Designing a nanobody against a bacterial pseudouridine synthase

Target, possibly a single domain of the enzyme: MTEKLTICFQHHDFVVIDKPVGVSVHKDEEAIGLTENLAEQLQAEQVWLVHRLDKVTSGLLIFALNKQAAVHFYHLFEQHKIEKTYWALSDQKPKTGKTHQLRVAMKSLGSPILGDQRYAGTAADRVYLHAYQLKFDYQGESFCIQSQPTSGRFWAKLGNAEHLKNI

Starting nanobody: QVQLQESGGGLVQPGGSLRLSCAASGDISNAILQGWYRQSPGKQRELVATIGKGGSIVHVYSVKGRFTISRENAKNAWYLQMNSLKPEDTGVYYCHAQLNIRRGSWGQGTQVTVSS

Co-folded model of the target and the binder:
């Protein structure tokens, strides 16, 4: 296994990491490796993946630390009770809108994501999409978790950065 | 063994400000989280805010926009700037460092009282 995953927040029932760019959480070789890597890092027998980010997307990703918490988070995501905010860079300003598929939506608004050549974005050192903030209630406490992106040389150029909520 | 010391608590009127400081006796540069918790009379200790090793920030909604957590690694210290204080912010404030996934260290607490 490679580098340690950055822990953004630790709770008794869950942990939030900063997922690196280029690591898949989908059901494939890398998704299995990510879950096993985190469990090894935490010295836990198992952790539960409760939501997904695209391979090219960096940022906040929740893992449950027990099955009851996993079921609870599955319900929170299904019921849209977790507010998600993304940061995206484009070399063109978007018109407006909120969509179900951020990469396709940004292309459709005339603002393809920087580095996302699959969706007409200008070539760059990465796809500039980052899961920046998670807001949710858990067992009577309200959490707002934020992590700024740490990889990609163009984040300093925030002139076209967009905050995308509630996907 | 790391020991934590809070300072900066006190009595303040509603709408006022306080800045809490936490000083660590040892090197905490490898801690995964540094944070502030509070305990109101008759209630359980609750999270106020944390800052992660990579700079991630967590806080409860009731303090968002009013409280700011910050850190000075060179001084082994972190802070809670508390603005627009309300009577419901009254309680004992504890600093905390999660040294690794299994081990944390707590300060002794400092009283914050918001009262007219």
């Amino acid at each position: 296994m490679t580098e340690k995953l950055t822990i953004c927040f630790q709770h008794h029932d869950f942990v939030v990491i900063d997922k690196p760019v280029g690591v898949s959480v989908h059901k494939d070789e890398e998704a299995i490796g990510l879950t096993e890597n985190l469990a090894e890092q935490l010295q836990a027998e198992q952790v539960w993946l409760v939501h997904r980010l695209d391979k090219v997307t960096s940022g906040l990703l929740i893992f449950a630390l027990n099955k009851q918490a996993a079921v609870h988070f599955y319900h929170l995501f299904e019921q849209h009770k977790i507010e998600k905010t993304y940061w995206a860079l484009s070399d063109q300003k978007p018109k407006t809108g909120k969509t179900h598929q951020l990469r396709v939506a940004m292309k459709s608004l005339g603002s393809p994501i920087l580095g996302d050549q699959r969706y007409a974005g200008t070539a760059a050192d990465r796809v500039y999409l980052h899961a920046y903030q998670l807001k949710f209630d858990y067992q009577g406490e309200s959490f707002c978790i934020q992590s700024q992106p740490t990889s990609g040389r163009f984040w300093a150029k925030l002139g076209n950065a967009e905050h995308l909520k509630n996907i | 063994q790391v020991q934590l010391q809070e300072s900066g608590g006190g009595l303040v009127q509603p709408g006022g400000s306080l800045r809490l400081s936490c000083a660590a006796s040892g090197d905490i540069s490898n801690a995964i989280l540094q944070g502030w918790y509070r305990q109101s009379p008759g209630k359980q200790r609750e999270l106020v805010a944390t800052i992660g090793k990579g700079g991630s920030i967590v806080h409860v909604y009731s303090v968002k926009g009013r409280f700011t957590i910050s850190r000075e690694n060179a001084k082994n210290a972190w802070y809670l700037q508390m603005n627009s204080l309300k009577p419901e912010d009254t309680g004992v404030y504890y600093c905390h460092a999660q040294l690794n996934i299994r081990r944390g260290s707590w300060g002794q607490g400092t009283q914050v009282t918001v009262s007219s």

The site consists mainly of target strands, including residues C8 to Q10 and E141 to S147, bordered by loop residues and by L42 on a helix. The nanobody meets it with all three CDR loops and part of its framework. Numbering runs sequentially along each chain and follows no antibody scheme.

All structures and binding effects here come from computation, and none has been measured. Each round mutates the incumbent, the best design so far, and is judged against it.

1. What does I32L, in the nanobody's CDR1, do? Predicted affinity falls sharply. I32 only grazes the target's I7 and Q10, yet with leucine the complex cannot be modelled with confidence. Such light contacts do not explain so large a loss, and the starting design stays the incumbent.

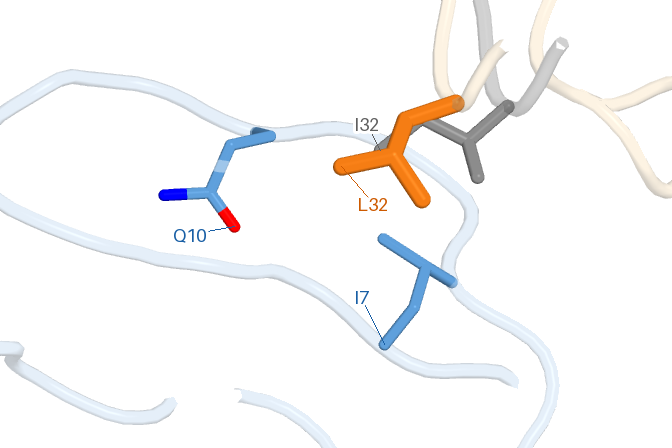
Close-up of I32L with target I7 and Q10, showing the old side chain in gray, the new one in orange and target residues in blue. Only one of the repeated predictions is pictured each time, with dashes for its possible hydrogen bonds; a bond that most other predictions lack is treated as absent in the text.

2. How does the CDR3 mutation I101K fare? It is predicted to be severely damaging and is dropped. I101 rests against the target's Q10 and L42, and its backbone hydrogen-bonds to Q10. The lysine variant has no reliable binding geometry, perhaps because a long, charged side chain is a poor partner for the hydrophobic L42.

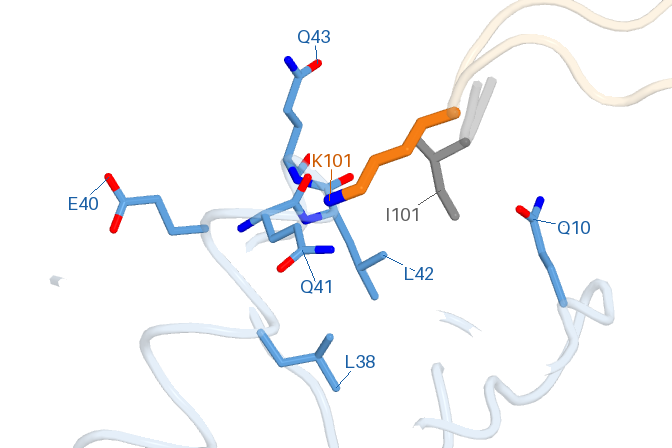
I101K overlaid on the incumbent's pose, near target Q10, Q41, L42 and Q43.

3. What happens with I57L, in CDR2? The modelled interaction gets much stronger, and this design becomes the incumbent. Both residues make the same backbone-to-backbone hydrogen bond with the target's Q146, so the visible changes lie elsewhere. The nanobody's Y61 gains a backbone-to-backbone bond with target S142, and its K64 no longer sits near the like charge of target K135. Moving the side-chain branch away from the backbone may let this segment settle better along the target strand.

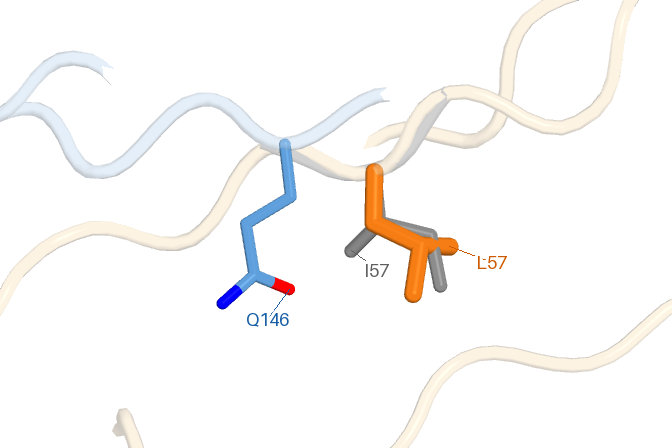
Close-up of I57L with target Q146.

4. What comes of pairing T50L in CDR2 with R102Q in CDR3? The double mutant is a far poorer predicted binder and is discarded. In the incumbent, T50 lies against the target's F9 and R102 hydrogen-bonds to its Q43, while the mutant yields no trustworthy complex. Leucine might crowd F9, or glutamine might lack arginine's reach, but this round cannot separate the two.

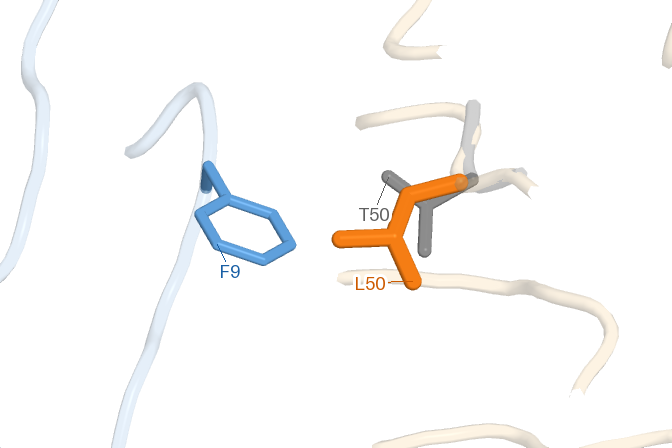
T50L overlaid on the incumbent's pose, beside target F9.

5. How does binding respond to V58D, in CDR2? Predicted affinity drops steeply, so valine stays. V58 nestles against the target's F9 and I145, and the aspartate variant cannot be placed with confidence. A charged group pressed against these hydrophobic residues would probably lose its water without finding a partner.

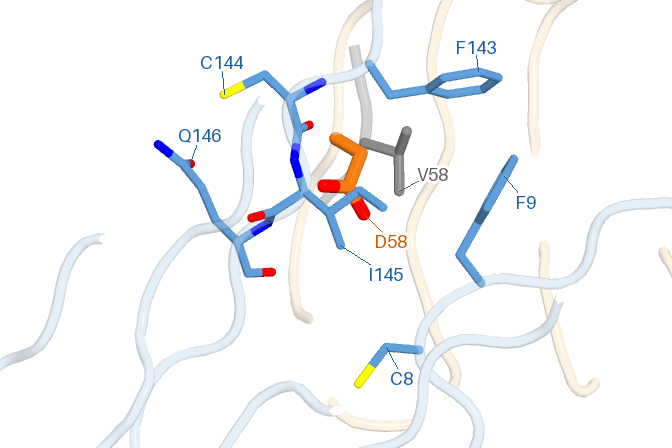
V58D overlaid on the incumbent's pose, with target F9, I145 and neighbouring residues.

6. What is the effect of N100T, in CDR3? It is predicted to be tolerated, with essentially no change, and the incumbent stands. Neither asparagine nor threonine makes lasting contact with the target, which likely explains why one polar residue serves as well as the other.

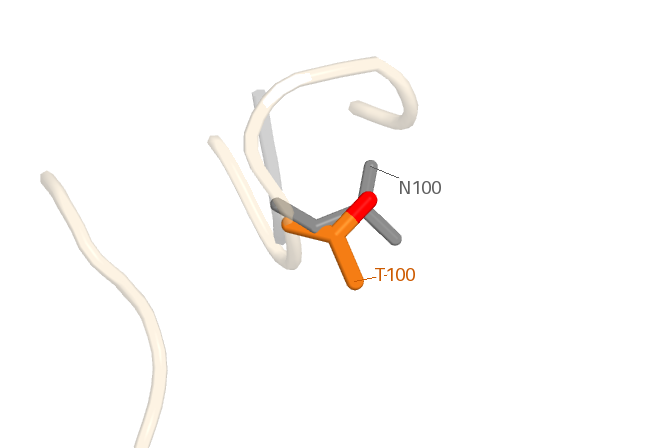
Close-up of N100T, with no target residue near enough to be drawn.

7. What does T50N do in CDR2? It is predicted to impair binding greatly and is not kept. Threonine sits against the target's F9, whereas asparagine scarcely reaches it, and the nanobody's framework residue L47 also loses contact with target F143. Threonine's compact, methyl-bearing side chain seems to suit this aromatic surface better than an amide does.

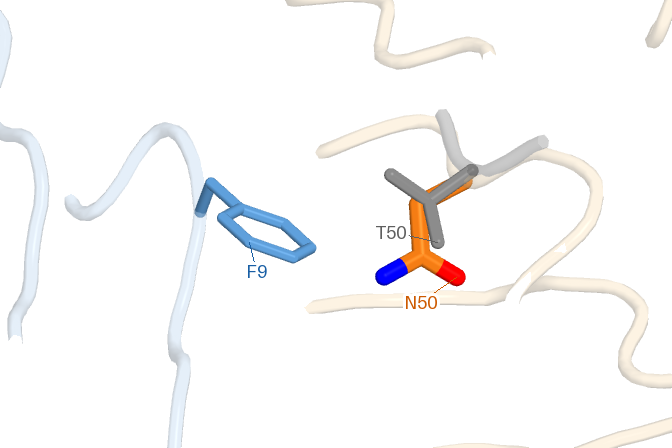
Close-up of T50N with target F9.

8. How does L33I, in CDR1, compare with the incumbent? The modelled interaction gets weaker, so leucine remains. Both side chains lie against the target's F9 and Q10, and the contacts offer no clear explanation. The two isomers may simply differ in how closely they fit.

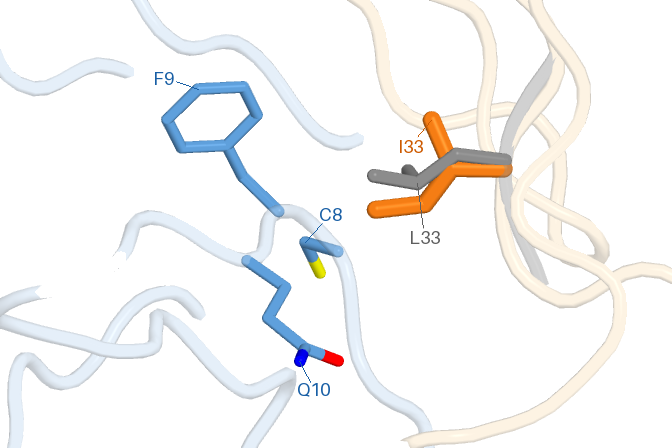
Close-up of L33I with target C8, F9 and Q10.

9. What about V58Q, in CDR2? This variant is a much poorer predicted binder and is set aside. Valine's fit against target F9 and I145 gives way to a complex too uncertain to interpret. Glutamine is neutral, so charge alone cannot account for the losses at this position, and polarity or extra bulk may be responsible.

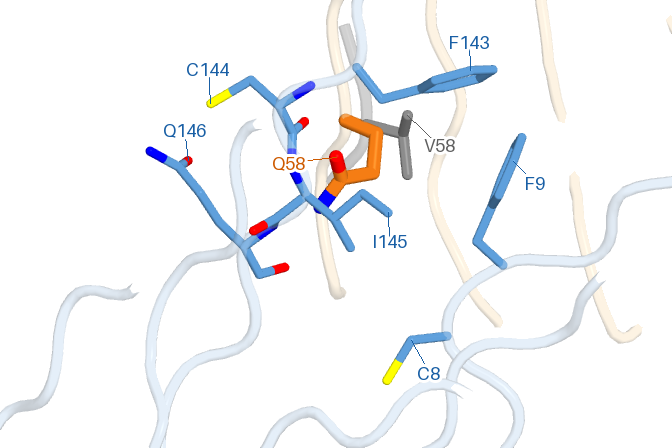
V58Q overlaid on the incumbent's pose, with target F9, I145 and neighbouring residues.

10. What follows from combining L33F in CDR1 with S56Y in CDR2? Predicted affinity falls a long way, and neither mutation is retained. In the incumbent, L33 touches target F9 and Q10, while S56 tucks against C8 and S147 and hydrogen-bonds to the C8 backbone. No dependable complex emerges with the two aromatic rings. Either could be too large for its space, and the loss cannot be assigned to one.

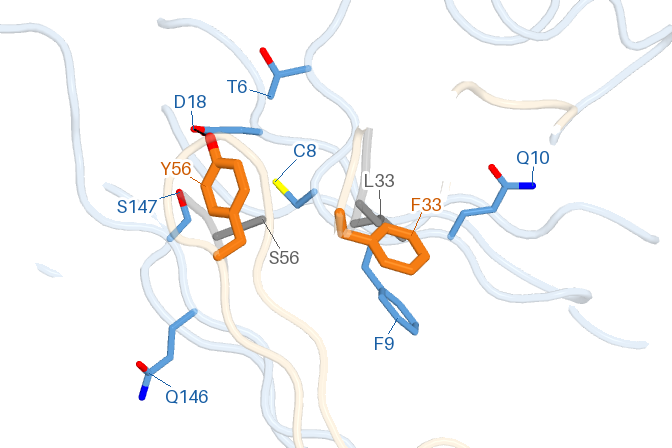
Close-up of L33F and S56Y with target residues including C8, F9, Q10 and S147.

11. Where does I101V, in CDR3, leave the design? Predicted affinity holds about level, and the incumbent is unchanged. Valine preserves both the backbone hydrogen bond to target Q10 and the contact with L42. Set beside the lysine result, this suggests that a modest hydrophobic side chain is enough here.

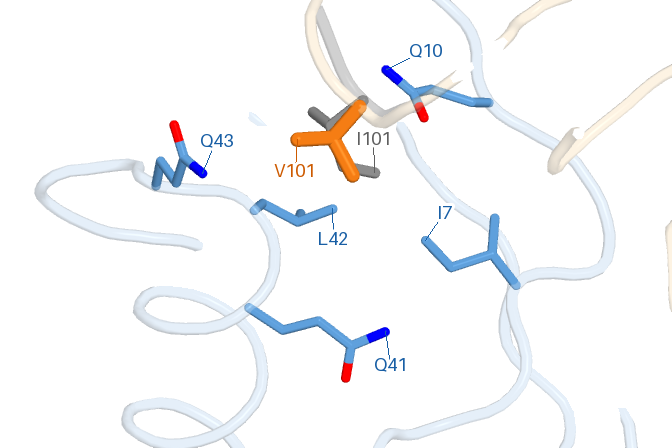
Close-up of I101V with target residues including Q10 and L42.

12. How does V58F, in CDR2, turn out? It is predicted to be highly damaging and is dropped. Phenylalanine is hydrophobic like the target's F9 and I145, which valine touches, yet the variant finds no convincing fit. Aspartate, glutamine and phenylalanine all extend further than valine, so limited room is a plausible common cause.

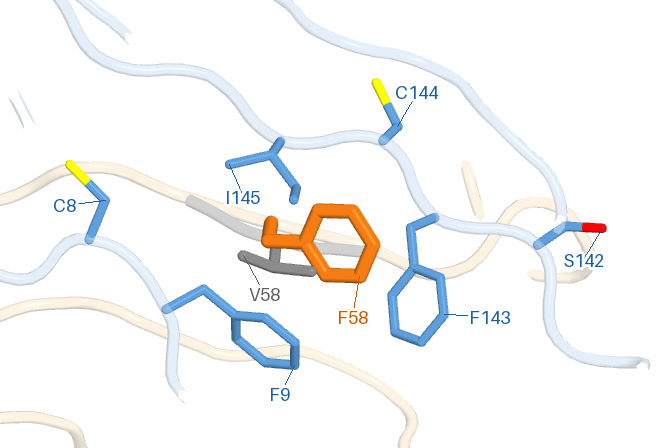
V58F overlaid on the incumbent's pose, with target F9, F143, I145 and neighbouring residues.

13. What do G54N and V58A do together in CDR2? The pair is predicted to be advantageous, and joins I57L in a new incumbent. G54 had no lasting target contact, whereas N54 lies against target T6, and A58 still reaches F9 and I145. The nanobody's L57 and H59 now rest against target Q146 and C144, respectively. Its Y61 still bonds to S142, though no longer backbone to backbone, and its K64 loses contact with C144. A smaller residue at 58 may let the strands sit closer, but the gain could come from either mutation or both.

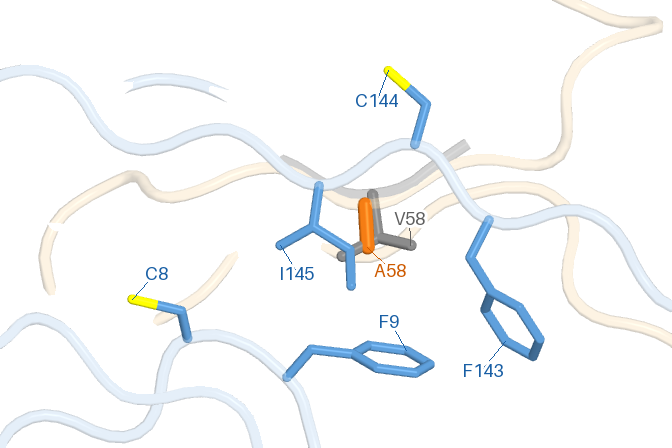
Close-up of V58A with target F9, I145 and neighbouring residues.

14. What results from S56N, in CDR2? Predicted affinity falls, so serine is kept. Asparagine still touches target C8 and S147 but lacks serine's hydrogen bond to the C8 backbone. The nanobody's N54 trades its packing against T6 for a hydrogen bond to it, L57 stops resting against Q146, and Y61 loses its bond to S142. The larger amide probably cannot stand in for the short hydroxyl without shifting its neighbours.

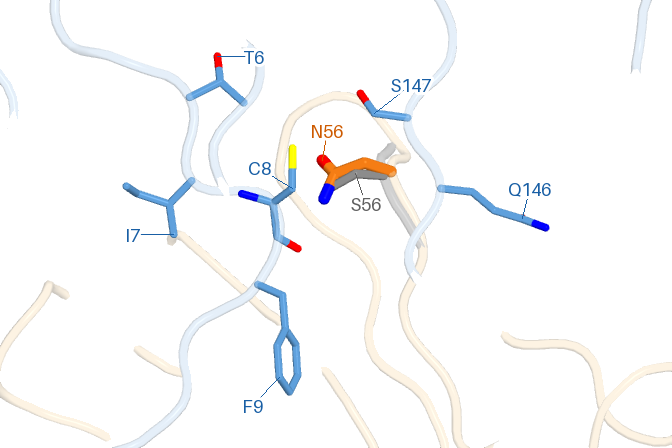
Close-up of S56N with target residues including T6, C8, Q146 and S147.

15. What does I32R do in CDR1? The modelled interaction is about as strong as before, so the incumbent stays. Isoleucine lies against target I7, while arginine instead hydrogen-bonds to Q10 and the Q41 backbone. The nanobody's I101 gains contact with Q10, and its L57 loses packing against Q146. These gains and losses may cancel, and arginine's acceptance leaves the leucine result unexplained.

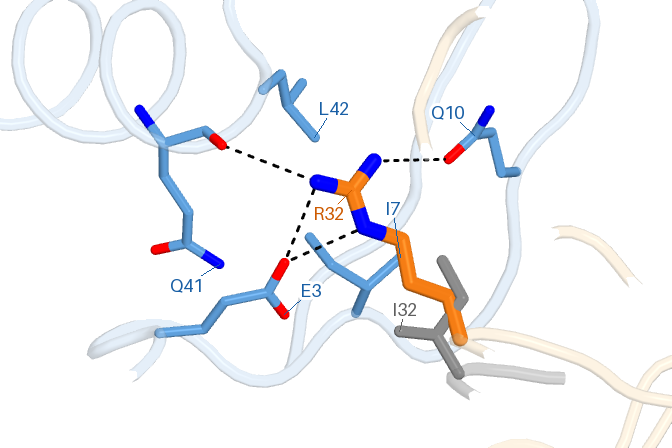
Close-up of I32R with target residues including I7, Q10 and Q41.

The best design overall comes from round 13 and carries G54N, I57L and V58A. It is a far better predicted binder than the start, with a confidently modelled interface.

Final nanobody: QVQLQESGGGLVQPGGSLRLSCAASGDISNAILQGWYRQSPGKQRELVATIGKNGSLAHVYSVKGRFTISRENAKNAWYLQMNSLKPEDTGVYYCHAQLNIRRGSWGQGTQVTVSS

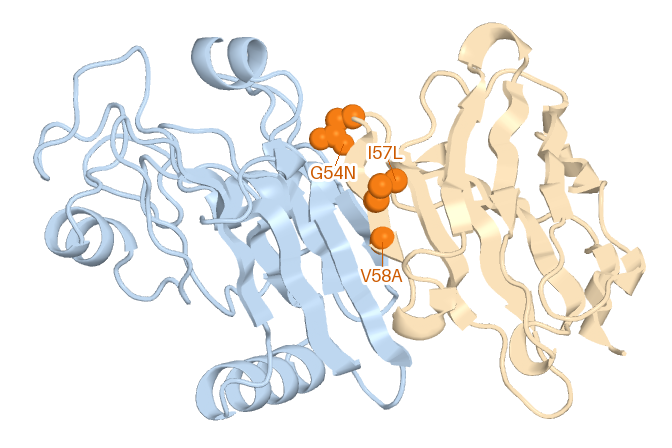
The whole final complex, with the target in pale blue, the nanobody in pale orange and the side chains that differ from the start as orange spheres.

What does this target want from a binder? The predictions favor backbone pairing along its strand, with nanobody positions 57 and 59 bonded to target Q146 and C144, and leucine preferred over isoleucine at 57. Framework Y61, never varied, extends the interface by lying against target K135, F136 and S142 to C144 and hydrogen-bonding to F136, D137 and S142.

Around the target's F9, the predictions favor a close, largely nonpolar fit from the nanobody's L33, L47, T50 and a small residue at 58. Alanine there, together with asparagine at 54, does best. Serine suits position 56, where it bonds to the target's C8 backbone. In CDR3, isoleucine or valine at 101 covers target L42, and R102 bonds to Q43. Position 100 accepts asparagine or threonine, and 32 accepts isoleucine or arginine.

The predictions argue against larger or charged residues at 58, lysine at 101, asparagine at 50 or 56, and the pairs L33F with S56Y and T50L with R102Q. They also disfavor I32L and L33I, so even a swap between isomers needs checking at this site.